# Shaping a helical minibinder against a Micrococcaceae glyoxalase

The starting design is a 66-residue minibinder that lays two helices across a loop-rich surface of its target, a glyoxalase from Micrococcaceae. All structures and outcomes here are model predictions, and none comes from an experiment.

Target sequence: MPSGEPYESAPAETEFGLGLHHVQLALPLGGEDACREFYVGVLGLTEVQKPLVLAARGGLWVRADNLEIHLGVEEDFRPQKKAHPGILVANIDALSHRLEAHGHALEWDANFPGMRRFYVWDNNGNRLEFLSPQARN

Starting binder: GPLTLREELRQAWKEYKAILKRALDEYRRKHGSGPEFEEEQALIGARLYARHKERAREIRRRHAAR

The two are predicted to dock like this:
Amino acid sequence: MPSGEPYESAPAETEFGLGLHHVQLALPLGGEDACREFYVGVLGLTEVQKPLVLAARGGLWVRADNLEIHLGVEEDFRPQKKAHPGILVANIDALSHRLEAHGHALEWDANFPGMRRFYVWDNNGNRLEFLSPQARN
Amino acid sequence: GPLTLREELRQAWKEYKAILKRALDEYRRKHGSGPEFEEEQALIGARLYARHKERAREIRRRHAAR
Repeated sequence: MPSGEPYESAPAETEFGLGLHHVQLALPLGGEDACREFYVGVLGLTEVQKPLVLAARGGLWVRADNLEIHLGVEEDFRPQKKAHPGILVANIDALSHRLEAHGHALEWDANFPGMRRFYVWDNNGNRLEFLSPQARN
Repeated sequence: GPLTLREELRQAWKEYKAILKRALDEYRRKHGSGPEFEEEQALIGARLYARHKERAREIRRRHAAR
């Protein structure tokens, strides 16, 4: 049964029914193996086969849970300093421990009220934000 | 002097793109273009990219040995 406490309604919906399908990131020439080490080896995402018509573009697609990331080859790749995805994590402590155990430095940040979060960079320098609601405000 | 890792990878990518364009143009010249040929063109691309990826790994191995 729902609790007697008030709840916050979801944000207003659009008439279009928007949802996030995937996040597009980039990788440098020859950078697929480094990406695979991070996204598959450390994060535990599954590499999925791209449509065959896109194979000549290179890169890789990775997927798990409600997350899909497409990493595309960019000839003049430079990681963005500001632009990055924010990724919800159910077990942020387990994720942070695994990342540290594999040698990745985390930047914890307390400036988002109600959220625990950290930044981490993939093996090619793309910034990622992982966050989880705090159990209690 | 010798190429840096980044320069050598860029050159390999340029060569890969040229090889890919030539192979697909030749395929279309021999067989025409139409939806019935799209799968074979995609297979040509996939095969050529796999060769390019192995070349990029070789380039990285050579530079790591320095």

On the binder's first helix, L9 and W13 meet the target's L29, R10 and K17 pair with acidic target residues, and Y16 reaches the backbone of target A56. On the second, A42 and L43 cover target L52, Y49 lies near target E32, and K53, R57 and R60 face the target's stretch from L29 to R36. Each round mutates the incumbent, the best design so far, and is compared with it.

## E to L at position 39

Binder E39, on the second helix, only grazes target L52. With leucine here, the predicted effect is negative. The variant has no reliable placement on the target, and so faint an original contact does not explain the loss. E39 stays.

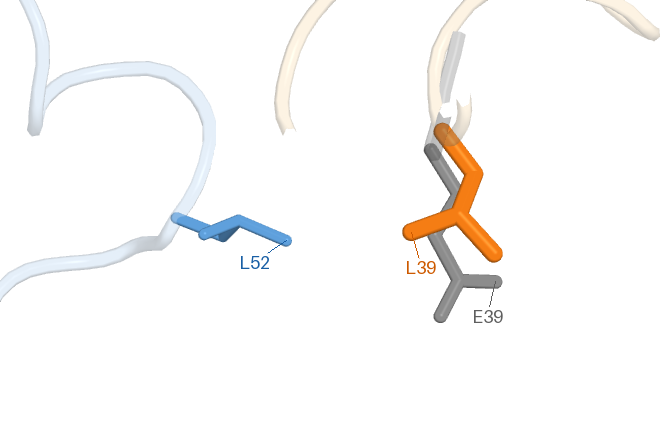
E to L at position 39 beside target L52, with the old side chain gray, the new one orange and target residues blue. Here and below, any dashes link polar atoms that lie close in one sampled model; the discussion ignores those that don't recur across predictions.

## R to K at position 57

Binder R57 forms a salt bridge with target D33, close to the positive target R36. Lysine is expected to reduce affinity, and the pose becomes uncertain. Since the charge is unchanged, arginine's reach and broad guanidinium group probably matter for pairing with D33. The incumbent keeps R57.

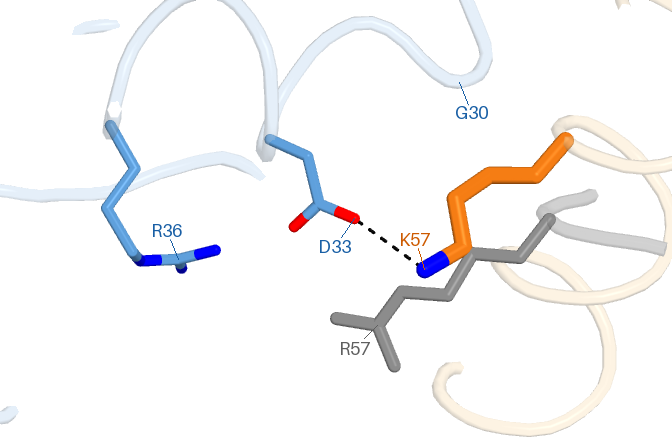
R to K at position 57, with target G30, D33 and R36.

## R to Y at position 10

On the first helix, binder R10 makes salt bridges with E75 and D76 in a target loop. Tyrosine is predicted to destabilize the complex greatly, leaving no trustworthy pose. A neutral ring presumably cannot replace a positive charge against this acidic pair, and R10 remains.

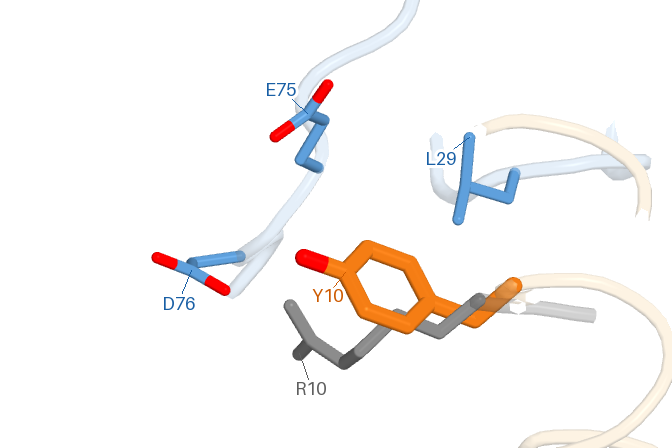
R to Y at position 10, near target L29, E75 and D76.

## W to Y at position 13

Binder W13 rests against target L29, V73 and E75. The predicted effect of tyrosine is strongly negative, and the mutation is dropped. No dependable pose emerges, but the smaller, more polar ring likely cannot cover the surface that the indole spans between the target's loops and strand.

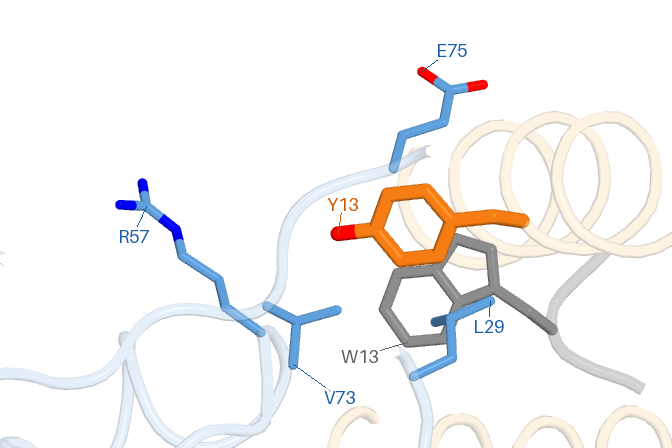
W to Y at position 13, among target L29, R57, V73 and E75.

## L to R at position 43

Binder L43 makes a hydrophobic contact with L52 on a target helix. Arginine is expected to reduce affinity, so leucine stays. The variant's position on the target is unresolved, though a long, charged side chain may be hard to accommodate beside this nonpolar residue.

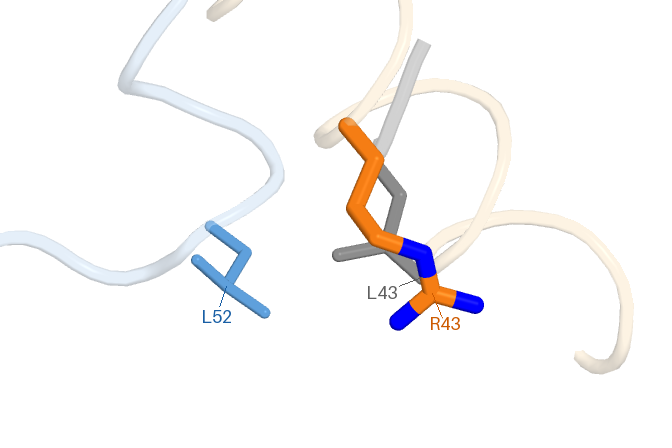
L to R at position 43, next to target L52.

## R to A at position 60

Binder R60 hydrogen-bonds to the backbone of target L29 and G30. Alanine is predicted to stabilize the complex, and this variant becomes the incumbent. A60 makes no lasting contact with the target, while binder Y49 now also leans against target E32. Holding a long, flexible arginine at this loop may cost more than its hydrogen bonds return.

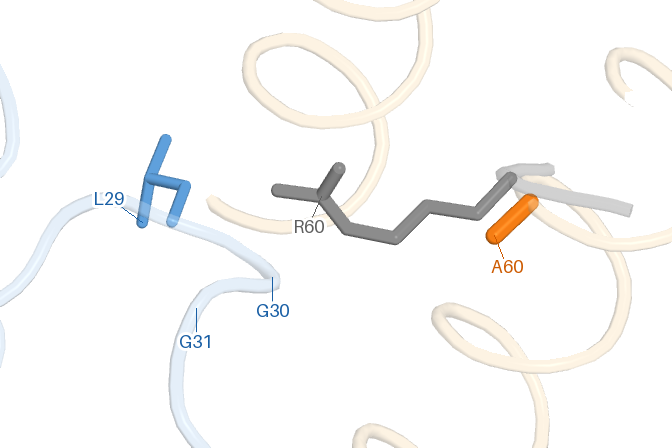
R to A at position 60, by target L29, G30 and G31.

## L to M at position 3

Binder L3 sits in a loop near the start of the chain, with no persistent target contact. The predicted effect of methionine is neutral. It too stays clear of the target, which probably explains the result, and the incumbent is unchanged.

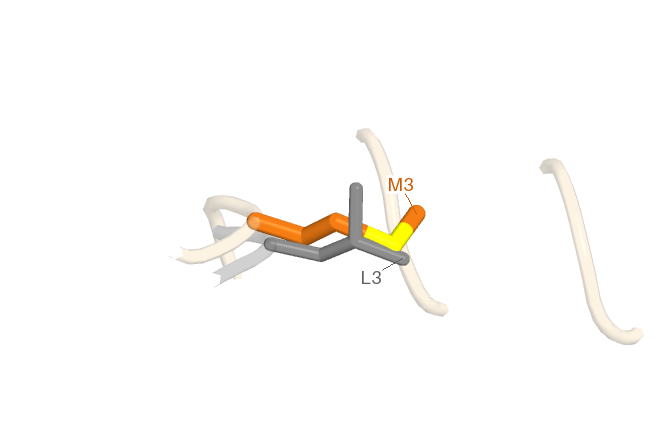
L to M at position 3, with no target residue near enough to be drawn.

## Y to W at position 16

Binder Y16 hydrogen-bonds to the backbone of target A56. Tryptophan is expected to reduce affinity sharply, and the binder no longer has a credible pose. The indole is bulkier and lacks the hydroxyl at tyrosine's tip, so it probably cannot make the same bond in the same space. Y16 is retained.

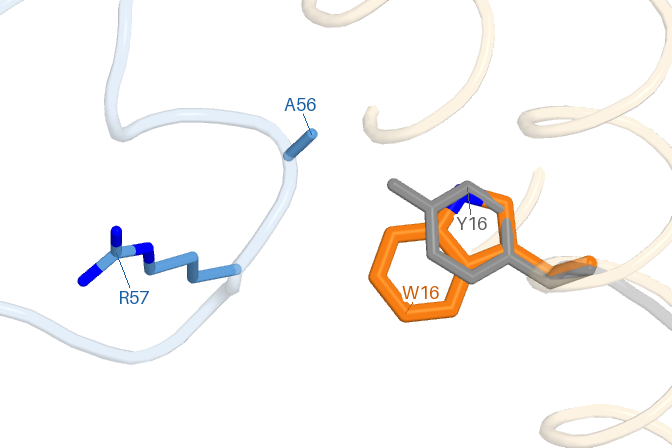
Y to W at position 16, with the variant laid onto the earlier design's pose near target A56 and R57.

## K to E at position 53

In the incumbent, binder K53 has a salt bridge with target E32 but sits near the positive target R36. Reversing the charge is predicted to stabilize the complex, and the mutation is carried forward alongside A60. E53 forms a salt bridge with R36 and touches E32. Trading repulsion from R36 for attraction apparently outweighs the new proximity to the target's acidic E32 and D33.

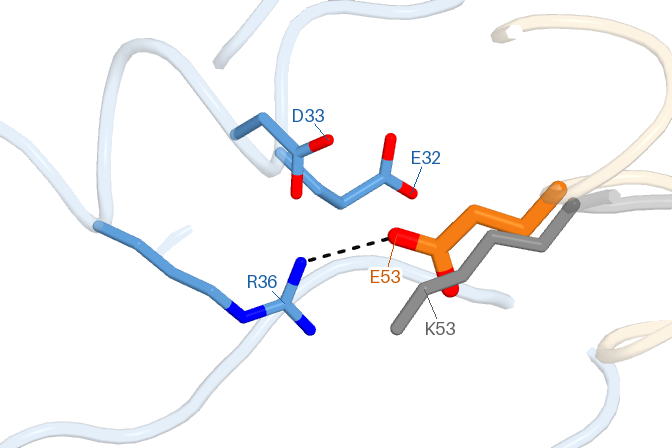
K to E at position 53, facing target E32, D33 and R36.

## A to N at position 60

Binder A60 holds no regular contact with the target. With asparagine, the predicted effect is positive, and the design with E53 and N60 takes over as incumbent. N60 hydrogen-bonds to the backbone of target G30. Elsewhere, binder L9 gains contact with G30 and binder L20 loses contact with target A56. A short, neutral amide plausibly secures a backbone bond without arginine's length or charge.

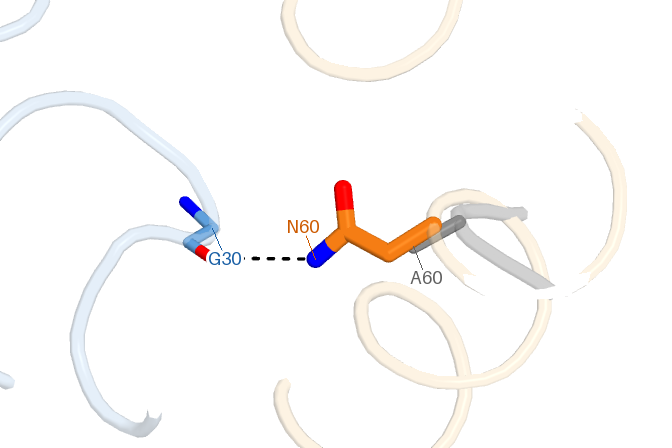
A to N at position 60, beside target G30.

## L to A at position 43

Binder L43 still lies against target L52. Alanine is expected to leave affinity about the same, and the incumbent keeps leucine. A43 only brushes L52, so close packing here seems dispensable. The earlier trouble with arginine thus more likely reflects its charge or length than the loss of leucine.

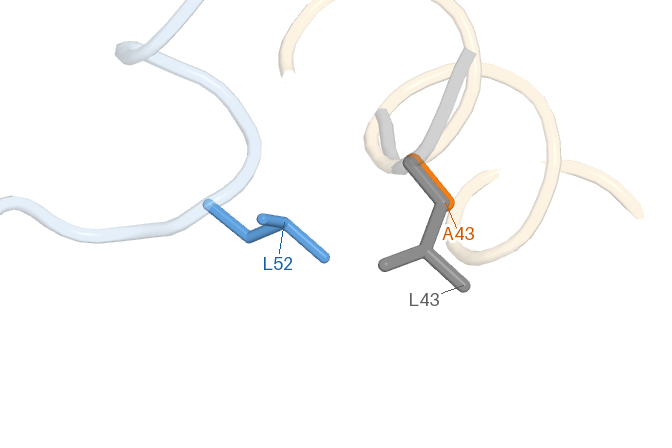
L to A at position 43, next to target L52.

## L to R at position 9

Binder L9 nestles against target L29 and G30. Arginine is predicted to destabilize the complex and is not adopted. R9 keeps both contacts and adds a hydrogen bond to the L29 backbone, and binder W13 gains one to target E75. However, binder R10 loses its salt bridge with E75. That loss, or a charge placed against nonpolar L29, may outweigh the added bonds.

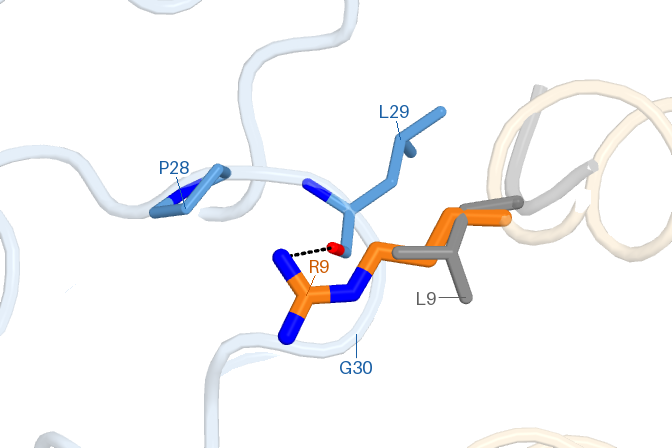
L to R at position 9, along target P28, L29 and G30.

## Y to L at position 49

Binder Y49 hydrogen-bonds to target E32 and lies over target A56 and G58. For leucine, the predicted effect is strongly negative, so tyrosine stays. L49 retains only the G58 contact. Binder R10 loses its bridge to target E75 and binder A42 loses target V53, while binder W13 gains a hydrogen bond to E75 and binder L20 regains A56. Leucine seems unable to supply either tyrosine's flat surface or its polar reach.

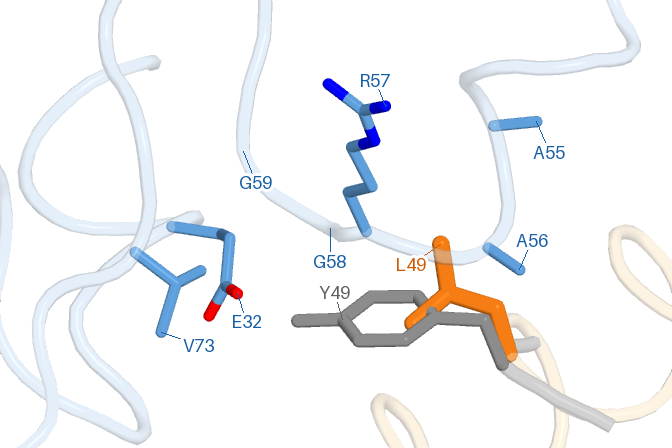
Y to L at position 49, with target residues including E32, A56 and G58.

## Y to R at position 49

The same binder tyrosine, spanning target E32, A56 and G58, now becomes arginine. A large drop in affinity is expected, and Y49 again remains. R49 forms a salt bridge with E32 and contacts target A55, A56 and G58, while binder W13 hydrogen-bonds to target E75. These contacts alone do not explain the drop. Together with leucine, the result suggests that the site prefers a rigid aromatic ring with a hydroxyl tip.

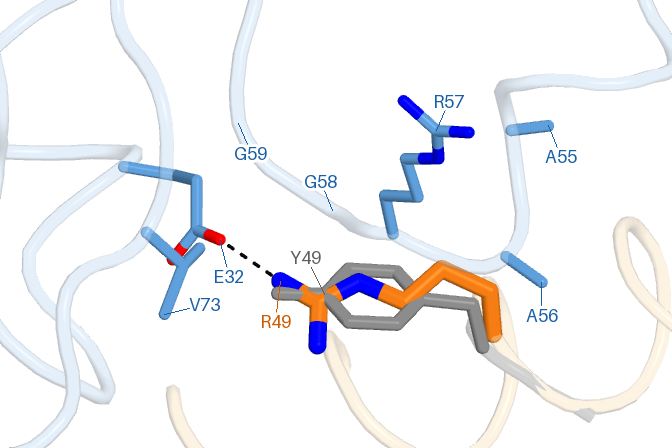
Y to R at position 49, with target residues including E32, A55, A56 and G58.

## A to T at position 42

Binder A42 fits against target L52 and V53. Threonine is predicted to destabilize the complex, and alanine is kept. T42 touches the same two residues, so the contacts offer no clear cause. A hydroxyl may suit this hydrophobic patch poorly, and a beta-branched side chain is less favorable in a helix.

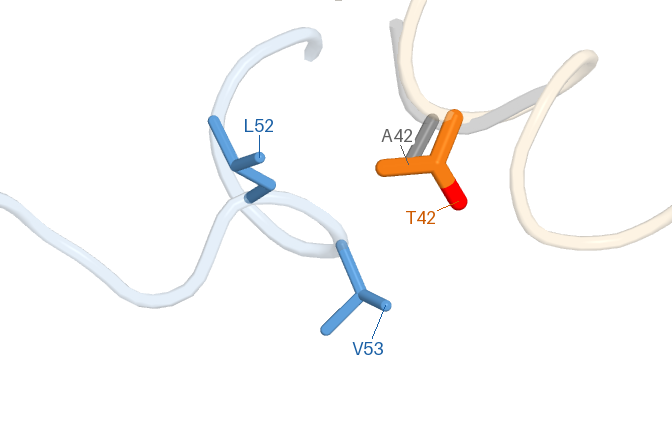
A to T at position 42, against target L52 and V53.

## G to K at position 45

Binder G45 makes only glancing contact with target A56. Lysine is expected to reduce affinity, so the incumbent stands. K45 presses against A56, and binder W13 gains a hydrogen bond to target E75, but binder Y49 loses its A56 contact and binder R10 loses its bridge to E75. The added bulk probably crowds the tyrosine and shifts the binder.

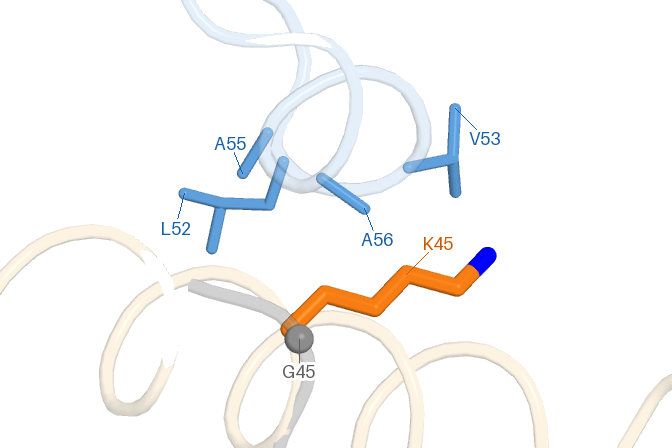
G to K at position 45, near target L52, V53, A55 and A56.

## The final design

The best design overall carries two mutations, K to E at position 53 and R to N at position 60, the latter reached through alanine. It is expected to have much higher affinity than the starting design, and its interface is modelled with confidence.

Final binder: GPLTLREELRQAWKEYKAILKRALDEYRRKHGSGPEFEEEQALIGARLYARHEERAREINRRHAAR

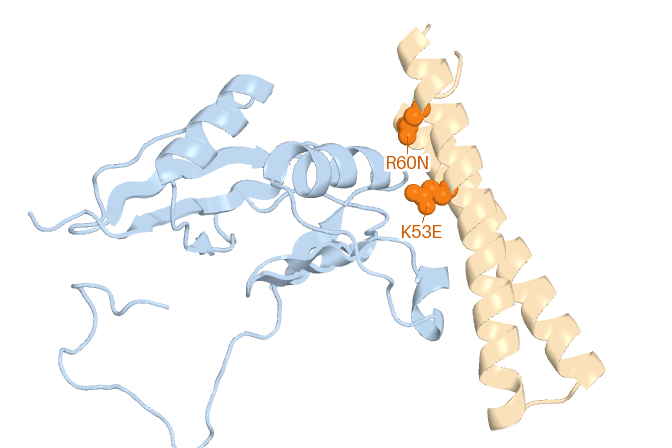
The whole final complex, with the target pale blue, the binder pale orange and the side chains that differ from the start as orange spheres.

## What this target wants from a binder

The predictions favor an interface built on three binder aromatics: W13 over target L29, V73 and E75, Y16 bonded to the target's A56 backbone, and Y49 linking target E32 to A56 and G58. Every replacement tried at these positions, even by another aromatic, carries a large predicted penalty.

Around them, the predictions favor matched charges, with binder R10 at target E75, binder R57 at target D33 and binder E53 at target R36. At binder position 60, a short amide bonded to the target's G30 backbone is preferred over alanine, and alanine over arginine.

Hydrophobic contacts are best served by leucine at binder position 9, alanine at 42, and leucine or alanine at 43, while glycine at 45 appears to leave room for Y49. The predictions disfavor long, positive side chains at binder positions 9, 43 and 45, threonine at 42 and leucine at 39. They also caution against accepting a new hydrogen bond or salt bridge at the expense of the existing fit.